# Reading an antibody interface with a HigA antidote protein

Our starting design is an antibody Fv that sits against a largely helical patch of a HigA family addiction module antidote protein from Eggerthellaceae. Every structure and every change in binding here is a computed prediction, not a measurement.

Target: MILVSREPVHPGEFLREDYMPELGLTVATLAKRLGVSRQTVNDIVREKRGLSPEMCLRLGRLFGTTPQFWMNMQSKVDIWDSLALHEDEVMAIEPIEIAAIA

Starting design: VH: QVQLVQSGAEVKKPGASVKVSCKASGYTFTDYNLHWVRQAPGQGLEWMGYIVQKSGAAKYNEKFKGKATMTSDTSASTAYMELSSLRSDDTAVYYCARDNFDDGSFDYWGQGTTVTVSS VL: DIVMTQSPSTLSASVGDRVTITCKASQSISDDLAWYQQKPGKAPKLLISDAKTLQSGVPSRFSGSGSGTEFTLTISSLQPDDFATYFCQQVDVYPLTFGQGTKLEIK

Modelled complex:
């Protein structure tokens, strides 16, 4: 049985629960600083919209992180969500026994 | 029914300190930053700072650095503000207020705590 | 620091009058402005956020307008319950700052 560990932290949750309170940012002021609509930020922080690569660049620039920091969190969520939808189909795939190549 | 209930009025002498409490109910305490606002008698409103309850970090208006210390006890859903080295011009009503995550407005306020500093 | 300047400082008006209170910011704050009503001995009450957004439970006679540096609070038909002091607040830049207040006196 392939085990999926624990549900990953959504980057929108990380923004809402950690970055935004620490920096005193609201949906309105974060949207302004990122140069995007309030609806975009609202959807992200309410976990209704994932991060695009462009948004990861904007967040990285704003917060002084790599874009990969944000994209990695999003990728974990995407895999988790896809597994929730397709678990039976994925688990039906027979693994290939591949000997290690020295 | 969000409520912020503050501790009662305090009368202090110059040089003393005072600790004002703000107990939150009706919402998840750590989901919102709490701000402190001062109103001297017959005067307007002055923003003092906020506390991030999850981390214990605080951001102060420079005017009140060294005067005010903001803390919280998440297990008691209570924020505190301590004023040190009190002077007569620290006489004011002190409010706690919750910010709105979407737009930063203060959507709920405590009833205020009157601090009087006199000899 | 962003200075918020309200006018007038005191306003006398009769029930039924249309009342306008102005708030001017020393630099652009976009729409990052809130309006509060404060009655004697009470905490402020949020009326309007984001310059124009009326809060739940606030009578529709209250409205906000403006953007950038100039903002207005309008009461379309003054009621006895509207006797209070009104404050604007910018929520764009730290330190957050309030206007000095406008005391509305009902004749």
């Amino acid at each position: 049985m392939i085990l999926v560990s624990r549900e990953p932290v959504h980057p929108g949750e990380f923004l809402r629960e950690d970055y935004m309170p620490e920096l005193g940012l609201t949906v309105a002021t974060l949207a302004k600083r990122l140069g995007v609509s309030r609806q975009t930020v609202n959807d992200i922080v309410r976990e209704k919209r994932g991060l695009s690569p462009e948004m990861c660049l904007r967040l990285g620039r704003l917060f002084g992180t790599t874009p990969q920091f944000w994209m990695n969190m999003q990728s974990k969520v995407d895999i988790w969500d896809s597994l929730a939808l397709h678990e039976d189909e994925v688990m039906a795939i027979e693994p290939i026994e591949i000997a290690a190549i020295a | 029914q969000v409520q912020l209930v503050q501790s009662g009025a305090e009368v202090k002498k110059p040089g003393a300190s005072v600790k004002v409490s703000c107990k939150a109910s009706g919402y998840t305490f750590t989901d919102y930053n709490l701000h402190w606002v001062r109103q001297a008698p017959g005067q307007g409103l002055e923003w003092m700072g906020y506390i991030v309850q999850k981390s214990g970090a605080a951001k102060y208006n420079e005017k009140f650095k060294g005067k005010a210390t903001m803390t919280s006890d998440t297990s008691a859903s209570t924020a505190y503000m301590e004023l040190s080295s009190l002077r007569s011009d620290d006489t004011a009503v002190y409010y706690c207020a919750r910010d709105n995550f979407d737009d930063g407005s203060f959507d709920y306020w405590g009833q205020g705590t009157t601090v009087t500093v006199s000899s | 620091d962003i200075v918020m300047t309200q006018s007038p400082s005191t306003l006398s008006a009769s029930v039924g009058d249309r009342v306008t209170i102005t708030c001017k910011a020393s630099q652009s704050i976009s729409d990052d402005l809130a309006w509060y009503q404060q009655k004697p001995g009470k905490a402020p009450k949020l009326l309007i956020s984001d310059a124009k957004t009326l809060q739940s439970g606030v009578p529709s006679r209250f409205s906000g307008s403006g953007s950038g540096t100039e903002f207005t609070l309008t009461i379309s038909s003054l009621q006895p319950d509207d006797f209070a002091t009104y404050f604007c607040q910018q929520v764009d830049v730290y330190p957050l700052t309030f206007g000095q207040g406008t005391k509305l006196e009902i004749k």

HC and LC denote the binder's heavy and light chains, each numbered sequentially rather than by an antibody scheme.

HC F101 lies against target R16, M20, V27 and V45, while HC D102 forms a salt bridge with target R46. HC N33, HC Y50 and LC Y94 hydrogen-bond to the target backbone from P21 to G24, where a helix runs into a loop. LC aspartates pair with target K32 and R38.

We compare each candidate with the template, meaning the best design so far.

## HC N33P and HC F101L

Suppose someone swaps in HC N33P and HC F101L. Would that be an upgrade for binding?

Result: No, a large predicted downgrade. In the template, HC N33 in CDR-H1 hydrogen-bonds to the backbone of target P21, and HC F101 in CDR-H3 supplies broad nonpolar contact. The candidate has no reliable placement on the target, and this pair alone cannot tell us which swap is responsible.

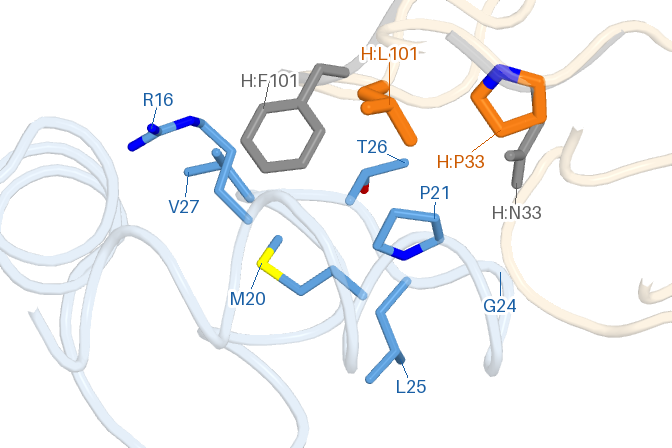
HC N33P and F101L are laid onto the template's pose near target M20, P21 and V27, with old side chains gray, new ones orange and target residues blue. In every panel, a dashed line is a polar contact in that particular model; the text follows the consensus of the predictions, so the two can differ.

## HC F101L

Does HC F101L alone improve, impair or maintain binding?

Result: It likely impairs binding severely. The binder again finds no dependable pose, even with HC N33 intact. Leucine is hydrophobic too, but it probably cannot cover target R16, M20, V27 and V45 as the larger, flat ring does.

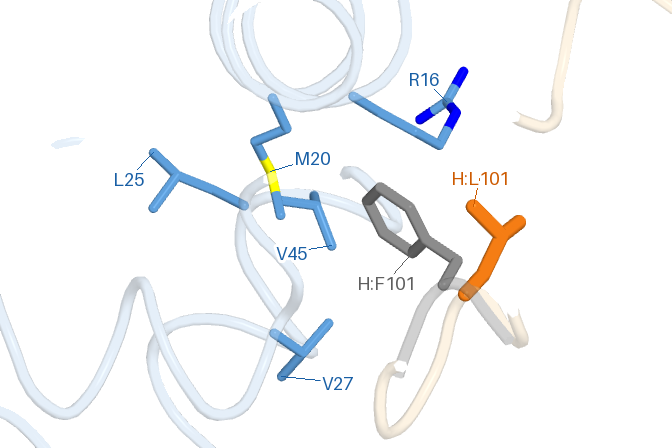
HC F101L is overlaid on the template's pose among target R16, M20, V27 and V45.

## HC Y50N

Does HC Y50N bring about stronger binding than the template's?

Result: No, predicted binding weakens greatly. This CDR-H2 tyrosine rests on target G24 and hydrogen-bonds to the backbone of target E22 and G24. Asparagine can also form hydrogen bonds but presumably lacks the reach, although the candidate's placement is too uncertain to check.

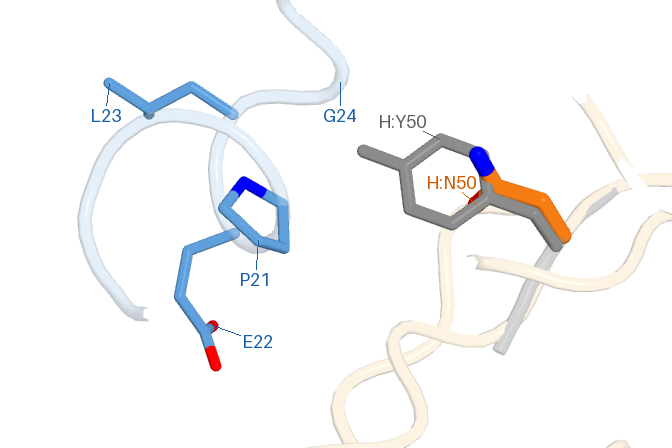
HC Y50N is laid onto the template's pose beside target P21 through G24.

## HC A57S

Does HC A57S hurt binding?

Result: No, it is predicted to help. The CDR-H2 alanine only grazes target E22, whereas serine hydrogen-bonds to it, joining HC S55. A small hydroxyl suits a nearby carboxylate, which seems to outweigh a lost backbone hydrogen bond between HC D102 and target V27. This candidate becomes the template.

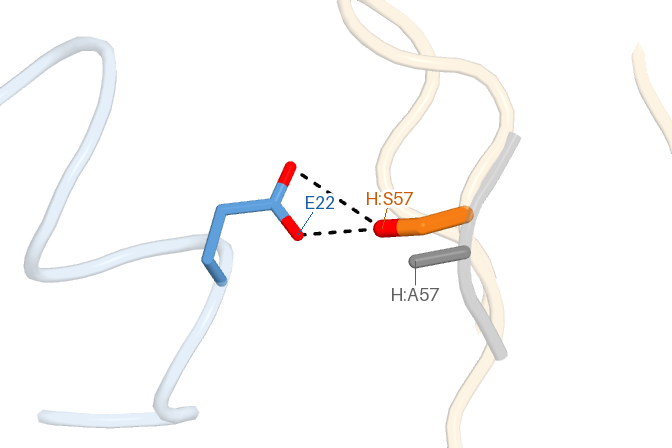
HC A57S is shown beside target E22.

## HC F101Y

Does HC F101Y improve binding, or is it a liability?

Result: It is a major predicted liability. The template's ring meets target R16, M20 and V27, and adding just a hydroxyl leaves no trustworthy pose. Perhaps the site has no room for that group, or buries it without a hydrogen-bond partner.

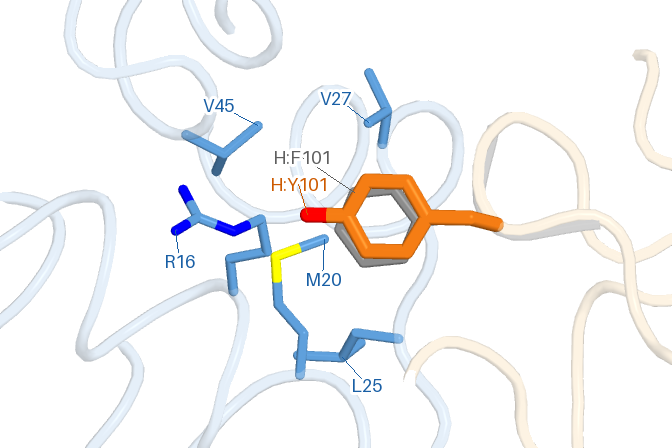
HC F101Y is shown with target R16, M20, V27 and V45.

## HC S55R and HC F101E

Would the variant with HC S55R and HC F101E be a stronger or a weaker candidate?

Result: Far weaker, by prediction, with no reliable pose. One swap replaces a CDR-H2 serine that hydrogen-bonds to target E22, and the other puts a charge where the ring meets nonpolar target M20 and V27. Earlier candidates make HC F101E the natural suspect, but the arginine's effect cannot be separated out.

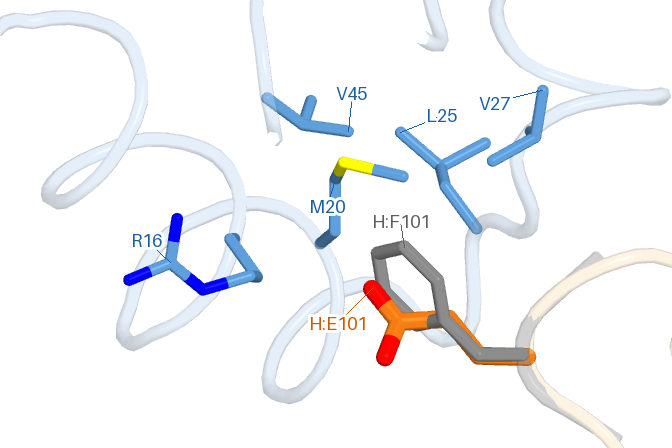
HC F101E is overlaid on the template's pose near target R16, M20, V27 and V45.

## LC D32L

Suppose someone swaps in LC D32L. Would that be an upgrade?

Result: Yes, a large predicted upgrade. This CDR-L1 position gives up a salt bridge with target K32, and leucine only brushes target A28, T29, K32 and R38. Nearby, however, LC D31 gains a salt bridge with target R38, and LC D92 settles against target K32.

A partly buried carboxylate pays for shedding water, so leucine may spare that cost while letting its neighbors engage. This candidate is the new template.

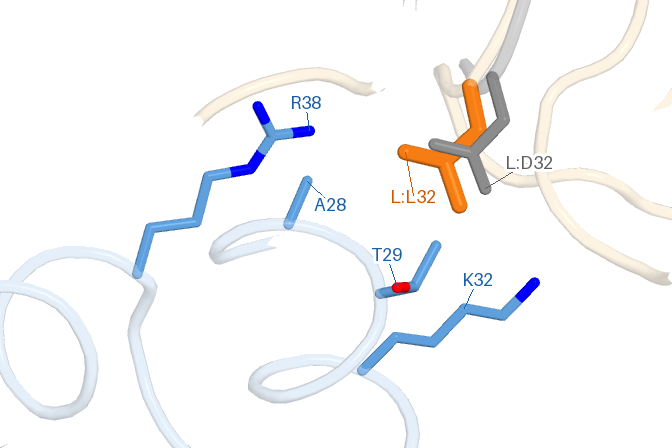
LC D32L is shown among target A28, T29, K32 and R38.

## HC V52Y

What is your estimate: does HC V52Y improve, impair or maintain binding?

Result: It likely impairs binding greatly. Tyrosine keeps this CDR-H2 valine's contact with target P21 and E22, and adds hydrogen bonds to target D18 and the backbone of target E17. Those contacts do not explain the loss, though the extra bulk may be hard to accommodate.

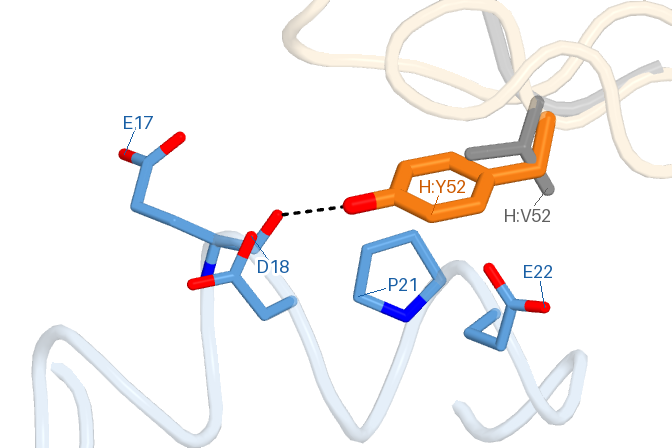
HC V52Y is shown with target E17, D18, P21 and E22.

## HC D102Y and LC D50Q

Do HC D102Y and LC D50Q bring about stronger binding than the template's?

Result: No, predicted binding roughly matches the template, which stays. In CDR-H3, tyrosine trades the salt bridge with target R46 for packing against target V27, R38 and N42 and a backbone hydrogen bond with V27. In CDR-L2, glutamine turns the salt bridge with target R38 into a hydrogen bond. Gains and losses may cancel.

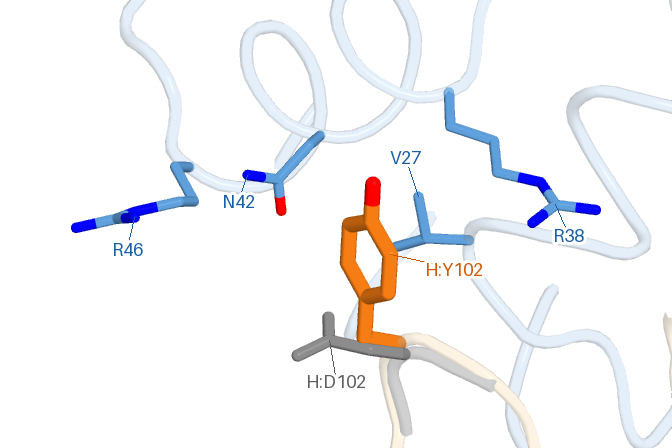
HC D102Y is shown with target V27, R38, N42 and R46.

## HC F101P

Does HC F101P hurt binding?

Result: Yes, it is predicted to hurt badly, and no convincing pose emerges. Besides its ring contacts, HC F101 shares a backbone hydrogen bond with target V27. Proline removes the aromatic surface, lacks a backbone NH and restricts the loop, any of which could contribute.

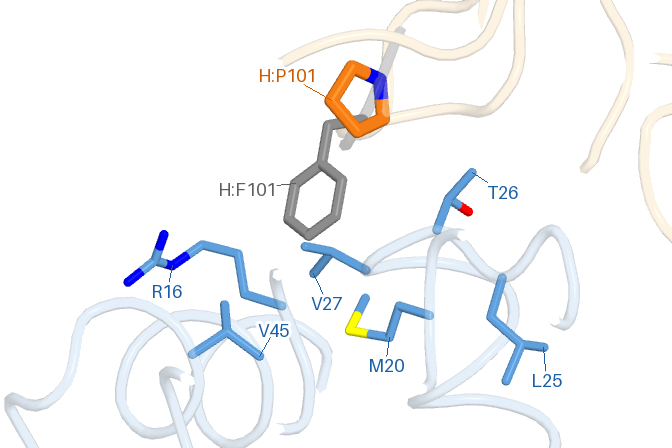
HC F101P is laid onto the template's pose near target R16, M20, V27 and V45.

## HC Y32H and HC D99L

Do HC Y32H and HC D99L improve binding, or are they a liability?

Result: They improve predicted binding, and both enter the template. HC position 32, in CDR-H1, has no lasting target contact before or after. In CDR-H3, HC D99 has none either, but leucine reaches target T26. That contact, the removal of a charge or an indirect effect of histidine could each be helping.

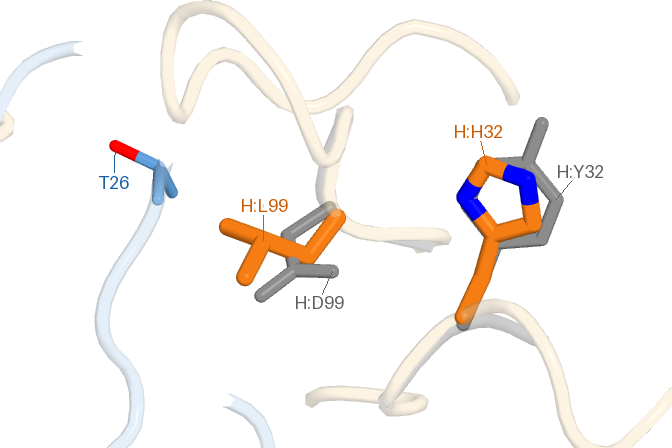
HC D99L and Y32H are shown with target T26.

## HC N33E

Would the HC N33E variant be a stronger or a weaker candidate?

Result: Weaker, the prediction suggests. Glutamate still touches target P21 but loses the hydrogen bond to its backbone, plausibly because a carboxylate cannot donate to a carbonyl as an amide can. Neighboring contacts shift too: HC K59 engages target E22, but HC Y50 and L99 lose their packing against target G24 and T26, respectively.

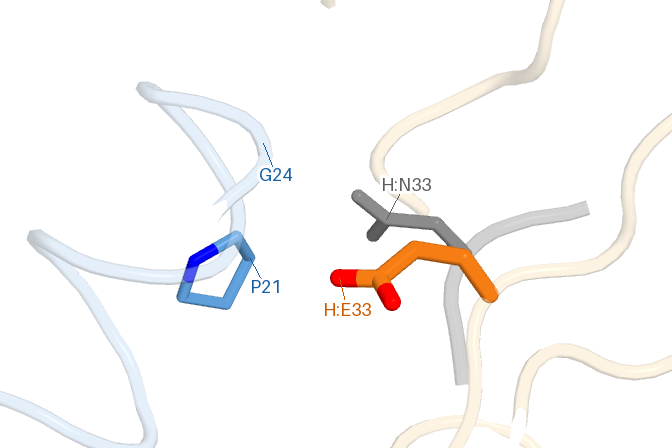
HC N33E is shown beside target P21 and G24.

## HC L99A

Suppose someone swaps in HC L99A. Would that be an upgrade?

Result: No, it is predicted to be more of a wash, so leucine stays. Alanine loses touch with target T26, while HC D102 regains its backbone hydrogen bond with target V27. The leucine contact therefore looks dispensable, and the earlier gain may owe more to removing HC D99 or introducing HC H32.

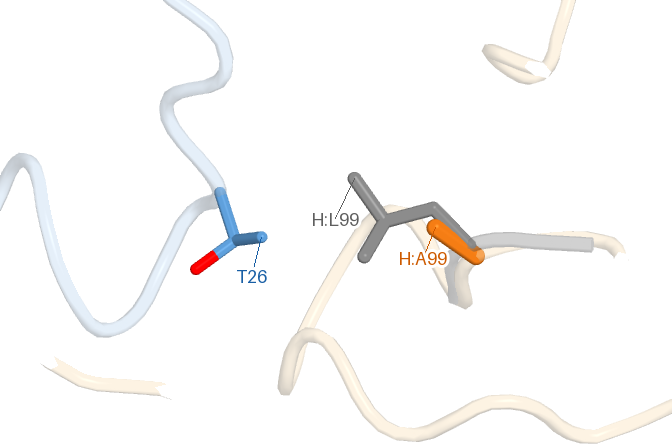
HC L99A is shown with target T26.

## HC L34I

Would you expect HC L34I to improve, impair or maintain binding?

Result: It likely maintains binding, and the template stands. Neither side chain at this CDR-H1 position holds a contact with the target, so a conservative swap plausibly matters little. HC K54 gains packing against target E17 without evident benefit.

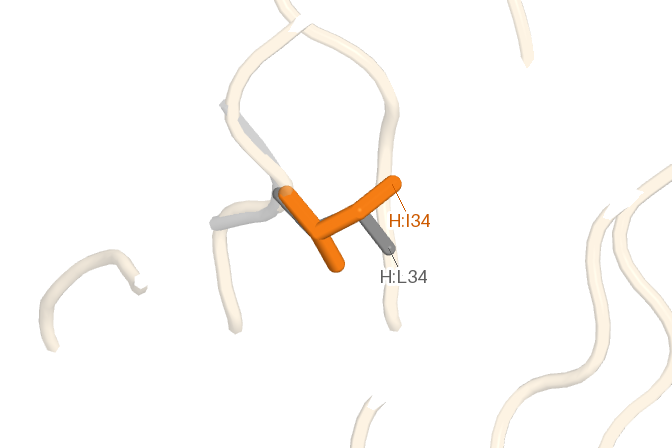
HC L34I is shown with no target residue close enough to draw.

## HC D102T and HC D103E

Do HC D102T and HC D103E bring about stronger binding than the template's?

Result: No, predicted binding weakens. In CDR-H3, threonine keeps the backbone hydrogen bond with target A28 and leans on target V27, but loses the salt bridge with target R46. HC D103 skims target T26 and A28, and glutamate skims only A28. Threonine may replace the bridge less well than tyrosine does, despite some new packing elsewhere, but neither swap is tested alone.

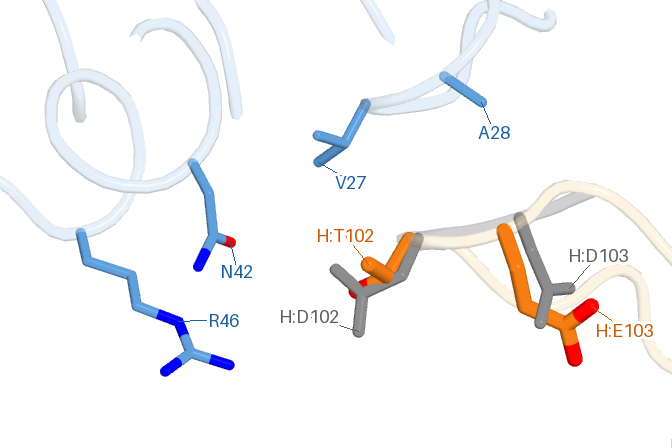
HC D102T and D103E are shown with target V27, A28, N42 and R46.

## What this target wants

The best design carries HC Y32H, HC A57S, HC D99L and LC D32L. It is predicted to bind far better than the start, with a confidently modelled interface.

Best design: VH: QVQLVQSGAEVKKPGASVKVSCKASGYTFTDHNLHWVRQAPGQGLEWMGYIVQKSGSAKYNEKFKGKATMTSDTSASTAYMELSSLRSDDTAVYYCARLNFDDGSFDYWGQGTTVTVSS VL: DIVMTQSPSTLSASVGDRVTITCKASQSISDLLAWYQQKPGKAPKLLISDAKTLQSGVPSRFSGSGSGTEFTLTISSLQPDDFATYFCQQVDVYPLTFGQGTKLEIK

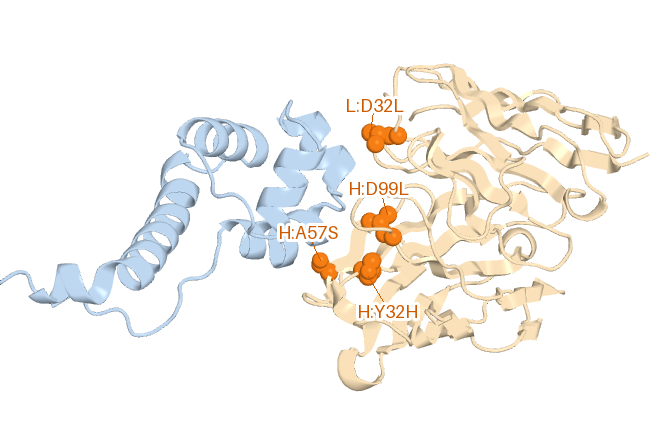
The whole complex is shown with the target pale blue, the binder pale orange and side chains that differ from the start as orange spheres.

The predictions favor phenylalanine at HC 101, against target R16, M20, V27 and V45. Along target P21 to G24, they favor side chains that can reach and donate to the backbone, HC N33 and Y50, with compact HC V52 alongside. Small hydroxyls at HC 55 and 57 suit target E22.

Around target K32, R33 and R38, they favor aspartates at LC 31, 50 and 92, but leucine over aspartate at LC 32. HC D102 pairs with target R46, although tyrosine is tolerated there together with LC D50Q. With HC H32 present, either leucine or alanine serves at HC 99.

The predictions argue against leucine, tyrosine or proline at HC 101, asparagine at HC 50, glutamate at HC 33 and bulky tyrosine at HC 52, even though that tyrosine adds hydrogen bonds.